# Notebook: a nanobody against an XRE family transcriptional regulator

The target was an XRE family transcriptional regulator, possibly only one domain of it. Proteins of this family typically bind DNA through a helix-turn-helix fold. The binder was a nanobody. Both the structures and the binding outcomes below were computed from modelled complexes; nothing was measured.

Target sequence: MAEVRVKLLEVMAKKRIRYVRDLAKMTNLSPTVLYDLVNDKKRSIRLDTIARLCEALDCEIEELIEIKKDNKV

Starting binder sequence: QVQLQESGGGLVQAGGSLRLSCAASGSSEEPFYAGWYRQAPGKEREFVAAIYRGGSIYYADSVKGRFTISRDNAKNTVYLQMNSLKPEDTAVYYCAVFYRDDYGAFYWGQGTQVTVSS

The predicted pose of the binder on its target:
Amino acid sequence: MAEVRVKLLEVMAKKRIRYVRDLAKMTNLSPTVLYDLVNDKKRSIRLDTIARLCEALDCEIEELIEIKKDNKV
Amino acid sequence: QVQLQESGGGLVQAGGSLRLSCAASGSSEEPFYAGWYRQAPGKEREFVAAIYRGGSIYYADSVKGRFTISRDNAKNTVYLQMNSLKPEDTAVYYCAVFYRDDYGAFYWGQGTQVTVSS
């Protein structure tokens, strides 16, 4: 069964984004939305939020969203 | 102020093992996220492994089965056990930690060199 993961913290770390509130300014998203998205149990994200994050972080969607195929391996 | 001290790097023969440590000081709280990243000359920094406070652990495909991330909260230290090392693992390894309280912030170490000789 496939799992979906939002890798916001990993992208922030790679891009050296220190503060969540700076990311909030860069994306025009509320800090509350961003704190929710850094939760390791988060499994959903709006498409427009994905677009704002990828633009602000200068990353591809594959860096932000991981789909893990859990067939047997 | 949070400071990270990385250690455990060095020169090792292919097939060997190293254990990296990242000791955090200056904070009384447990990091929400701790991770390892690496950068080889002429390449982009890449994700290696991460551990969340809730216990979730993730690895890059290239290191699965060979590397193990762990933590010791009493010592505020995150570890990366690297087994079956290959020359392709040669890089500077960086730790990064994220603290959730207050404004949510990342901190990084200066890196430790790992060199795997054939």

Both chains are numbered sequentially from their first residue, so the nanobody numbers do not follow an antibody scheme.

The site combined a greasy helical face, with target Leu9, Met12 and Ala13, and a loop carrying Arg16, Arg18 and Tyr19. Val20 and Tyr35 lay nearby. Much of the rim was positively charged (Arg5, Lys14, Lys68), with Glu10 and Asp40 as acidic exceptions. The starting binder covered the greasy face with Phe98 and Phe106 from CDR3, and reached the rim with CDR1, CDR2 and several framework residues.

Each variant was compared with the current lead, meaning the best design so far, and replaced it only if predicted to be better.

## G104E with F106L

Two CDR3 mutations were made together. Binder Gly104 paired backbone to backbone with target Val20. Phe106 lay against Leu9, Met12 and Ala13, and its backbone bonded to Arg18.

Against the current lead, the G104E, F106L variant was predicted to lose on affinity. Glu104 rested against Tyr35, but the pairing with Val20 was gone. Leu106 kept its other contacts and lost Leu9, while binder Tyr52 lost its hydrogen bond to Glu10. The smaller, non-aromatic Leu106 may have covered the greasy face less well, but the two mutations could not be separated. The lead stayed as it was.

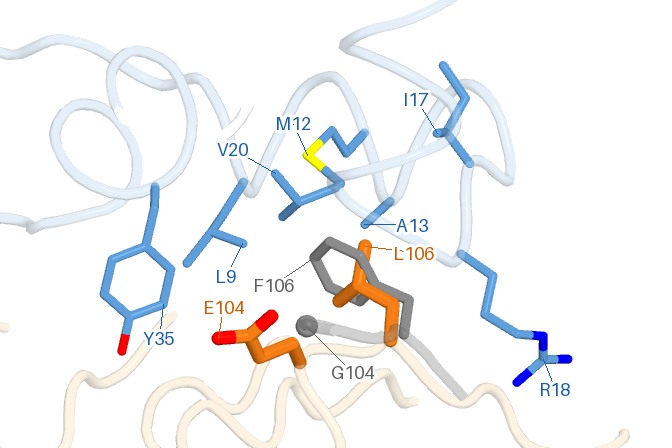
Close-up of G104E and F106L near target Leu9, Arg18, Val20 and Tyr35, with old side chains gray, new ones orange and target residues blue. Only one of the repeated predictions is pictured each time, with dashes for its possible hydrogen bonds; the discussion ignores those that don't recur across predictions.

## A105R

Ala105, in CDR3, made a small contact with target Tyr19.

The note on A105R read: probably a better binder, as predicted. Arg105 kept the contact with Tyr19 and added a hydrogen bond to it, although it also sat close to the like-charged Arg18. The likely reason is that a long polar side chain offered Tyr19 more than a methyl group could, enough to outweigh the repulsion. A105R was carried forward in the new lead.

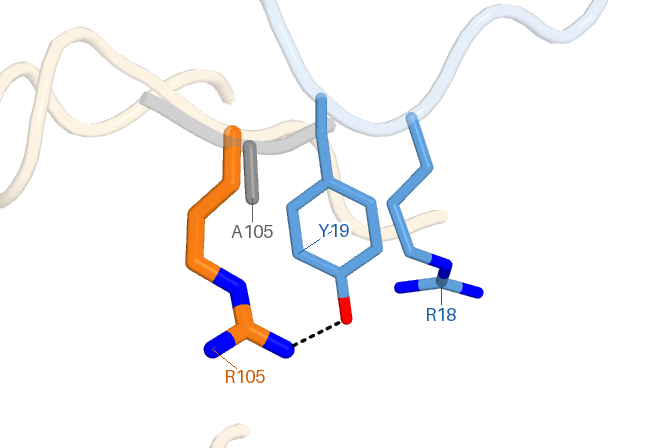
Close-up of A105R beside target Arg18 and Tyr19.

## Y52W with Y58D

Both mutations were in CDR2. Tyr52 touched Leu9 and Asp40 and hydrogen-bonded to Glu10; Tyr58 lay against Arg5.

The binder bearing Y52W and Y58D was predicted to underperform the current lead by a wide margin. Neither new side chain could be placed reliably in the model, so the contacts did not explain the drop or show which mutation mattered more. The lead was unchanged.

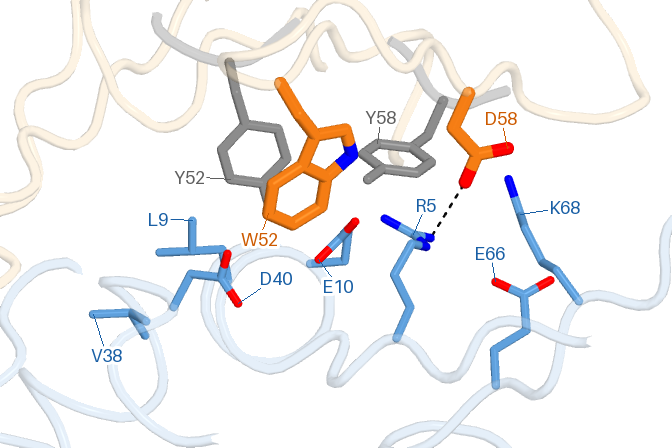
Close-up of Y52W and Y58D around target Arg5, Leu9, Glu10 and Asp40.

## F32I

Phe32, in CDR1, touched target Leu9 and Asn39.

Against the target, F32I made for an essentially unchanged binder, by prediction. Ile32 moved to Tyr35. Elsewhere, binder Tyr103 met target Thr32 and Phe106 met Arg18, while Arg100 lost its hydrogen bond to the backbone of Tyr35 and Trp108 lost Arg16. These gains and losses may roughly have cancelled out. With no predicted advantage, the mutation was not kept.

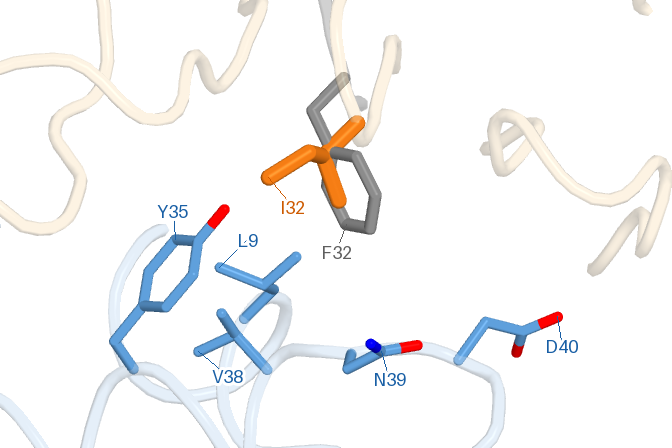
Close-up of F32I near target Leu9, Tyr35 and Asn39.

## G104Y

Gly104, back in play on its own, had only its backbone pairing with target Val20.

Swapped into the current lead, the G104Y change was predicted to boost binding to the target. Tyr104 kept that pairing, lay against Val20, Tyr35 and Val38, and hydrogen-bonded to Asn39. Tyr52 shifted from Leu9 and Asp40 to Glu10, and Ser56 lost its bond to Asp40. A plausible reason is that tyrosine suited a patch that was mostly greasy but had a polar neighbor. G104Y joined the lead.

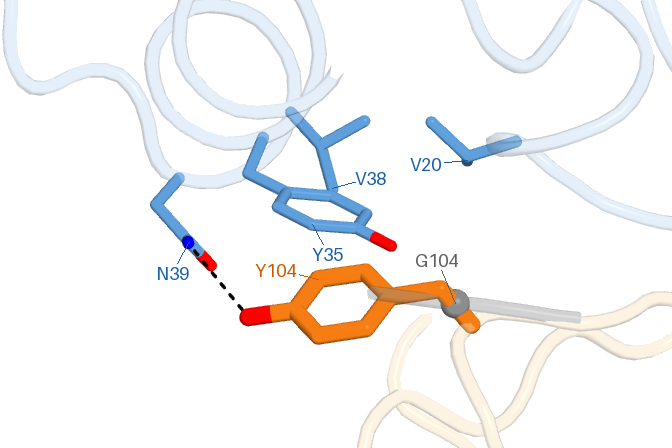
Close-up of G104Y against target Val20, Tyr35, Val38 and Asn39.

## Y58E

Tyr58 still lay against target Arg5, in a neighborhood that also held Lys68.

Relative to the current lead, Y58E made the binder a poorer binder of the target, the prediction said. Glu58 did form salt bridges with Arg5 and Lys68, but it also sat near the like-charged Glu66. Contacts from Tyr37 and Tyr52 to Glu10, and from Arg45 to Lys14, disappeared. The new charge pairs apparently did not repay the loss of the tyrosine ring. The lead stood.

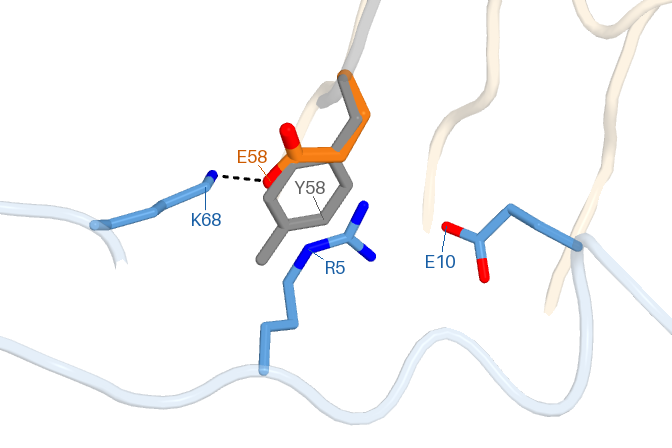
Close-up of Y58E near target Arg5, Glu10 and Lys68.

## Y104N

This mutation replaced the lead's Tyr104, which covered Val20, Tyr35 and Val38 and hydrogen-bonded to Asn39.

Against the current lead, the Y104N variant was predicted to lose heavily on affinity. Asn104 kept the backbone pairing and some contact with Val20 and Tyr35, but lost Val38 and Asn39. Tyr52 and Ser56 regained Asp40, which did not rescue the variant. Asparagine is small and polar, so it probably covered the greasy patch poorly. Tyr104 was retained.

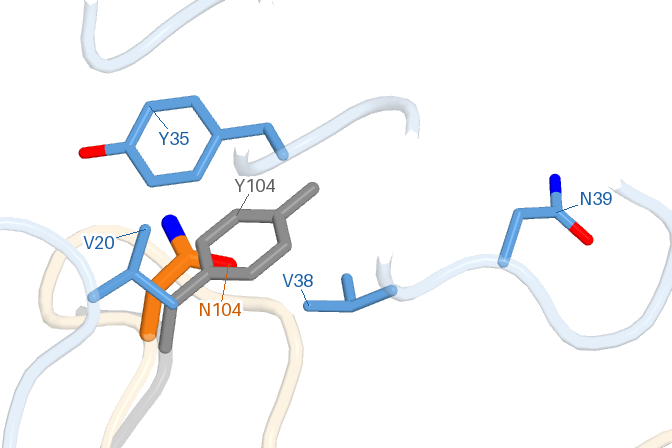
Close-up of Y104N near target Val20, Tyr35, Val38 and Asn39.

## F98W

Phe98, in CDR3, sat against target Leu9, Val20 and Val38.

The note on F98W read: probably a much worse binder, as predicted. Trp98 still touched all three residues. The visible losses were in the framework, where Tyr37 left Glu10 and Arg45 let go of Lys14. The bulkier tryptophan may have disturbed the fit around it, though the contacts explain the size of the drop only in part. Phe98 remained in the lead.

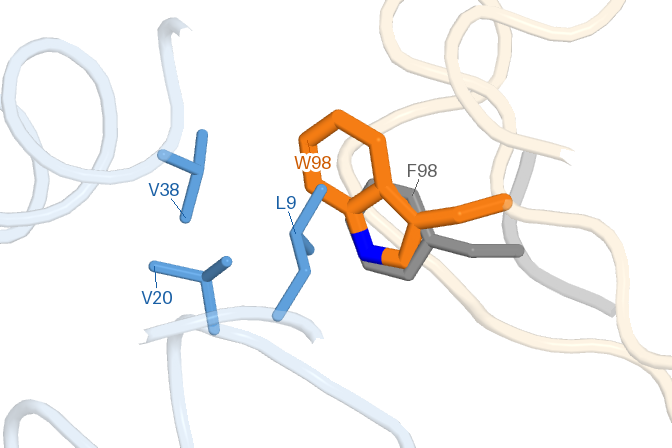
Close-up of F98W against target Leu9, Val20 and Val38.

## Y58T

Tyr58 was tested again, this time with a small, uncharged replacement for the ring that lay against target Arg5.

The binder bearing Y58T was predicted to underperform the current lead. Thr58 still touched Arg5, and the only other recorded loss was the hydrogen bond from Arg45 to the backbone of Lys14. Threonine has no ring and less surface, which probably weakened the cover over Arg5. The lead kept Tyr58.

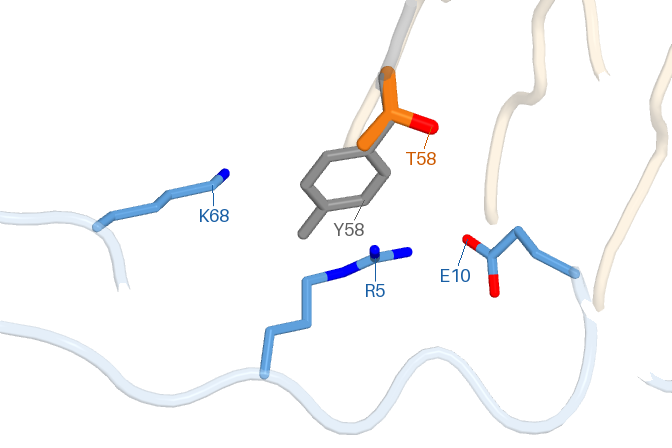
Close-up of Y58T near target Arg5, Glu10 and Lys68.

## Y104R

Here a long, charged side chain took the place of Tyr104 and its contacts with target Val20, Tyr35, Val38 and Asn39.

Against the target, Y104R made for a much worse binder, by prediction. Arg104 kept the backbone pairing, Val20 and Tyr35, but lost Val38 and Asn39, the same local losses seen with asparagine. Tyr37 and Arg45 also lost contacts with Glu10 and Lys14. Length alone evidently did not replace the aromatic ring, and a charge was probably poorly suited to the greasy patch. The mutation was dropped.

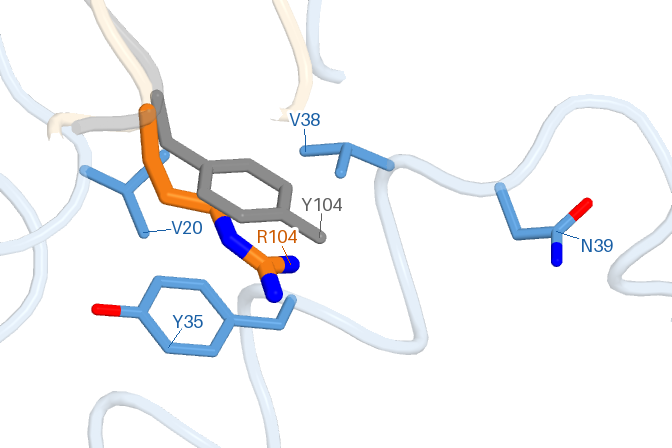
Close-up of Y104R near target Val20, Tyr35, Val38 and Asn39.

## Y33F with Y103G

Tyr33, in CDR1, touched target Leu9 and Glu10. Tyr103, in CDR3, lay against Tyr19.

Swapped into the current lead, the Y33F, Y103G change was predicted to boost binding to the target. Phe33 kept both of its contacts, whereas Gly103 made only passing contact with Tyr19 and Arg21. Tyr52 lost Glu10. The hydroxyl of Tyr33 may have been dispensable beside Leu9, but the pair was tested only together, so neither mutation can take the credit. Both entered the new lead.

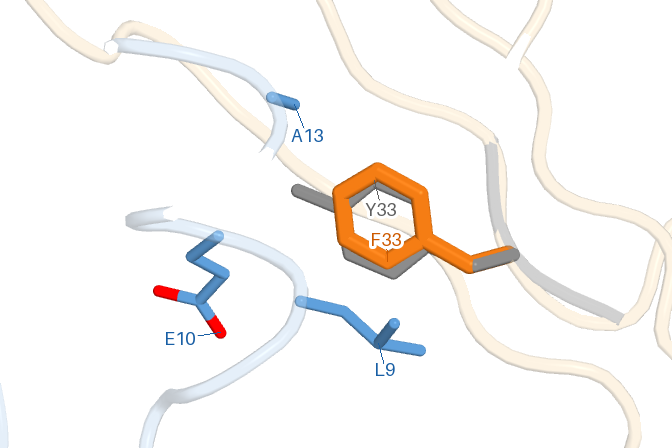
Close-up of Y33F near target Leu9, Glu10 and Ala13.

## F33G

This mutation removed the whole side chain of Phe33, which touched target Leu9 and Glu10.

Relative to the current lead, F33G made the binder a poorer binder of the target, the prediction said. Gly33 had no lasting contact with the target. Tyr52 moved onto Leu9 and Glu10, but that apparently did not make up for the missing ring. Phe33 stayed.

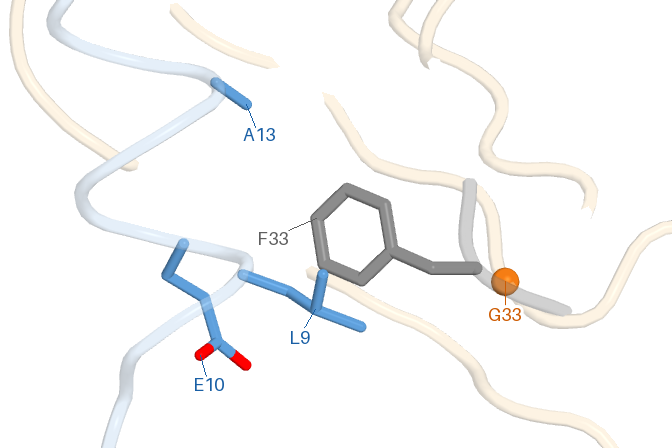
Close-up of F33G near target Leu9, Glu10 and Ala13.

## R100Q with F106Q

Two CDR3 positions changed to glutamine. Arg100 hydrogen-bonded to target Asn39. Phe106 covered Leu9, Met12, Ala13 and Arg18 and paired with Arg18 through its backbone.

Against the current lead, the R100Q, F106Q variant was predicted to lose heavily on affinity. Gln100 only grazed Asn39. Gln106 kept the backbone pairing and gained a hydrogen bond to the backbone of Ile17, but lost Leu9 and Met12. Phe98 slid off Val20 and Val38 toward Met12 and Ala13. A polar side chain probably suited the greasy face poorly at position 106, although the share of each mutation was unknown. The lead did not change.

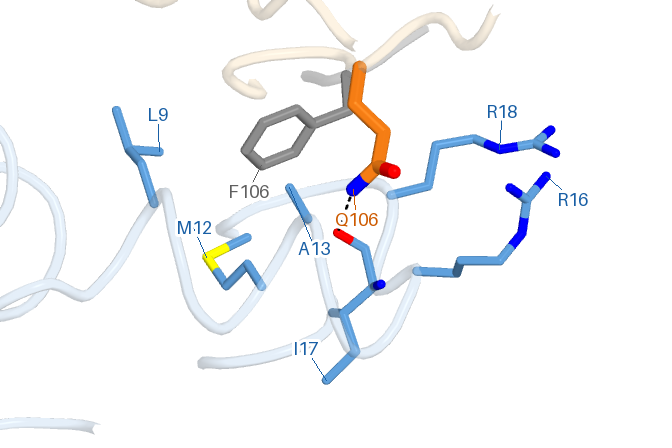
Close-up of F106Q near target Leu9, Met12, Ala13, Ile17 and Arg18.

## R100G

Arg100 was next changed alone, putting its hydrogen bond to target Asn39 at stake.

The note on R100G read: probably a worse binder, as predicted. Gly100 made no stable contact. Phe32 shifted from Leu9 to Asn39, and Arg45 lost Lys14. Losing the polar reach of arginine is the simplest explanation. Arg100 was kept.

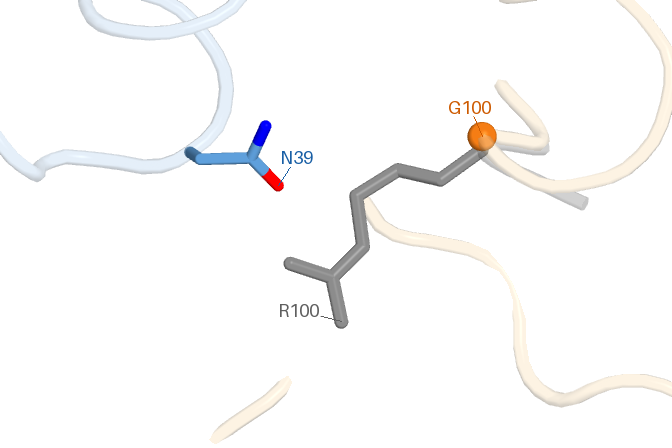
Close-up of R100G beside target Asn39.

## F33V with Y58R

Phe33 touched target Leu9 and Glu10, and Tyr58 lay against Arg5.

The binder bearing F33V and Y58R was predicted to underperform the current lead by a wide margin. Val33 only brushed Leu9. Arg58 formed salt bridges with Glu10 and Glu66, but it also crowded the like-charged Arg5 and Lys7. Both positions had lost an aromatic ring, which may have cost more than the salt bridges returned; the pair left their separate effects open. Neither mutation was adopted.

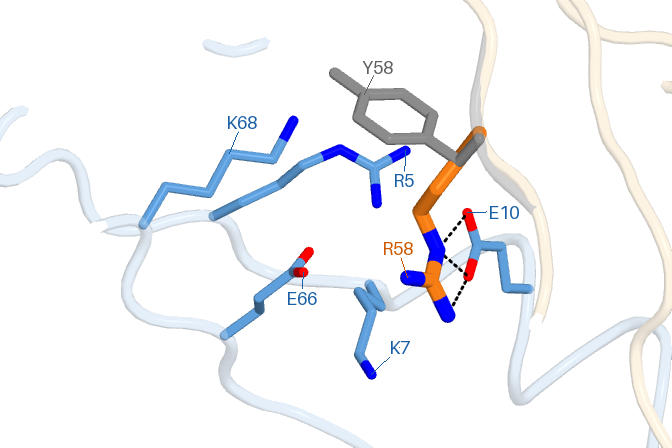
Close-up of Y58R among target Arg5, Lys7, Glu10 and Glu66.

## R105Y

Arg105 lay against target Arg18 and Tyr19 and hydrogen-bonded to Tyr19.

Against the target, R105Y made for a worse binder, by prediction. Tyr105 still covered both residues and relieved the like-charge contact with Arg18, but the hydrogen bond to Tyr19 was gone. That lost bond is the likeliest cause, though Arg45 also lost Lys14. Arg105 stayed in the lead.

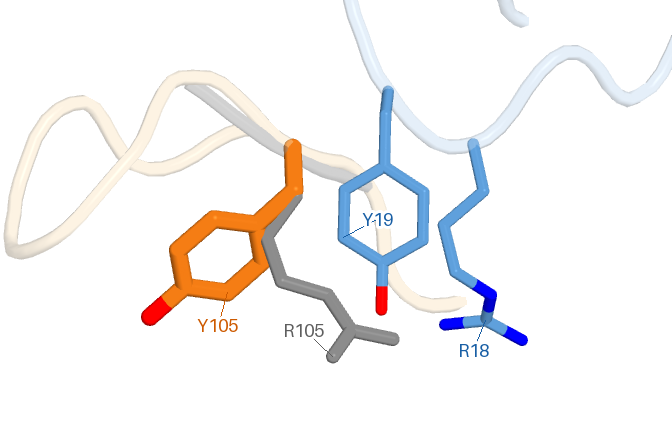
Close-up of R105Y beside target Arg18 and Tyr19.

## F33L

Leucine kept a greasy side chain at position 33 but removed the ring that touched target Leu9 and Glu10.

Swapped into the current lead, the F33L change was predicted to impair binding to the target. Leu33 held on to Leu9 and lost Glu10, which Tyr52 then touched instead. Greasiness alone seemed insufficient here, probably because leucine lacks the broad, flat surface of phenylalanine. The lead was unaltered.

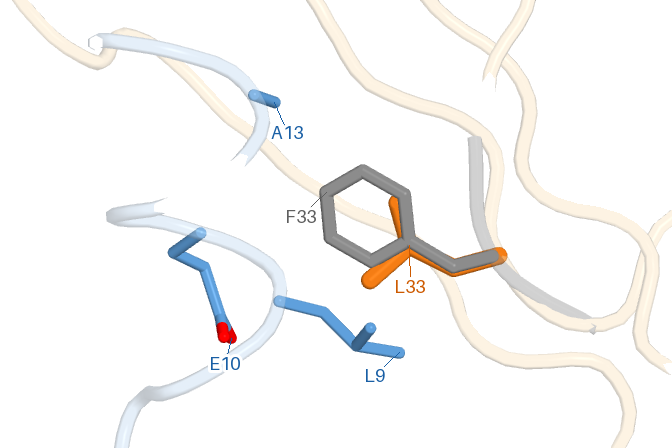
Close-up of F33L near target Leu9, Glu10 and Ala13.

## R105L with F106Y

Arg105 contacted target Arg18 and hydrogen-bonded to Tyr19, while its neighbor Phe106 covered Leu9, Met12, Ala13 and Arg18.

Relative to the current lead, R105L with F106Y made the binder a much poorer binder of the target, the prediction said. Leu105 kept its packing but not the hydrogen bond. Tyr106 gained a hydrogen bond to the backbone of Leu9 and lost its side-chain contact with Arg18. The added hydroxyl may have fitted poorly on a greasy face, but the mutations were not separated. Both were set aside.

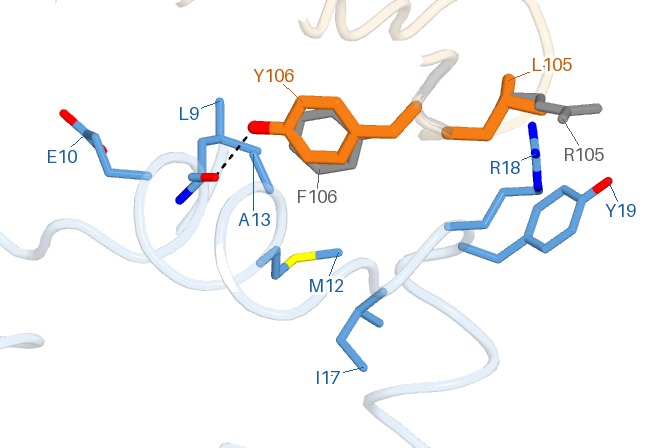
Close-up of R105L and F106Y near target Leu9, Met12, Ala13, Arg18 and Tyr19.

## R105G

Glycine removed the entire Arg105 side chain, and with it the means of holding target Arg18 and Tyr19.

Against the current lead, the R105G variant was predicted to lose on affinity. Gly105 made only fleeting contact with Arg18 and Tyr19. The lost hydrogen bond and lost surface together offer a sufficient explanation. The lead kept Arg105.

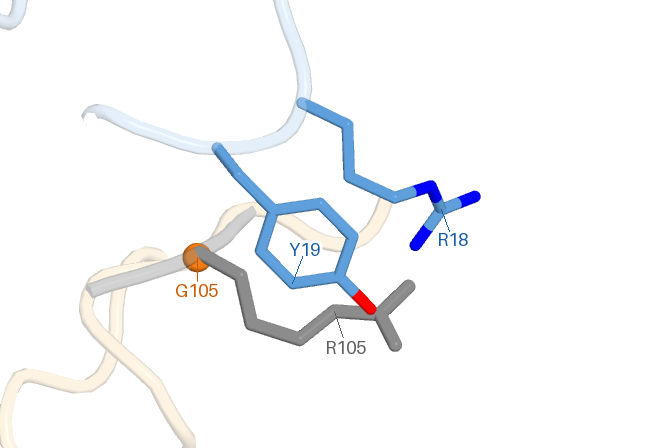
Close-up of R105G beside target Arg18 and Tyr19.

## The final design

The overall best was the lead set by Y33F with Y103G, which also carried A105R and G104Y. It was predicted to bind far better than the starting design.

Final binder sequence: QVQLQESGGGLVQAGGSLRLSCAASGSSEEPFFAGWYRQAPGKEREFVAAIYRGGSIYYADSVKGRFTISRDNAKNTVYLQMNSLKPEDTAVYYCAVFYRDDGYRFYWGQGTQVTVSS

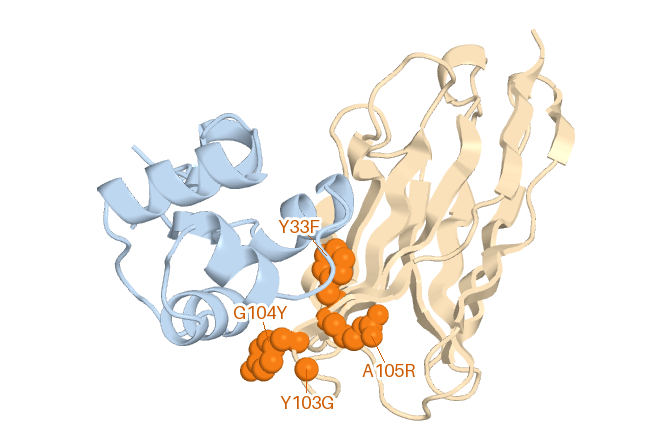
The whole final complex, with the target pale blue, the binder pale orange and the side chains that differ from the start shown as orange spheres.

## What this target wants from a binder

The predictions favor an aromatic core over the target's greasy face. At position 33, phenylalanine is preferred: glycine and leucine were each worse alone, and valine was worse in a pair. Phe98 should stay, since even tryptophan was much worse. Phe106 also looks worth keeping, but leucine, glutamine and tyrosine were tried there only alongside other mutations.

Tyrosine is favored at position 104, where it covers Val20, Tyr35 and Val38 and bonds to Asn39; glycine, asparagine and arginine all fell short. It is also favored at 58, against Arg5. Glutamate and threonine were worse there, and aspartate and arginine appeared only in losing pairs, so salt bridges at that spot are a poor substitute for the ring.

Arginine is favored at two polar contacts: at 100, facing Asn39, and at 105, facing Tyr19. At 105, the hydrogen bond appears to matter more than the nearby positive charge of Arg18, because alanine, tyrosine and glycine all did worse.

Position 32 seems tolerant, as isoleucine changed little. Glycine at 103 is acceptable in the final design, though its own effect is unknown. The changes to avoid are those that strip the rings from 33, 58 or 104, or that give up the arginines at 100 and 105.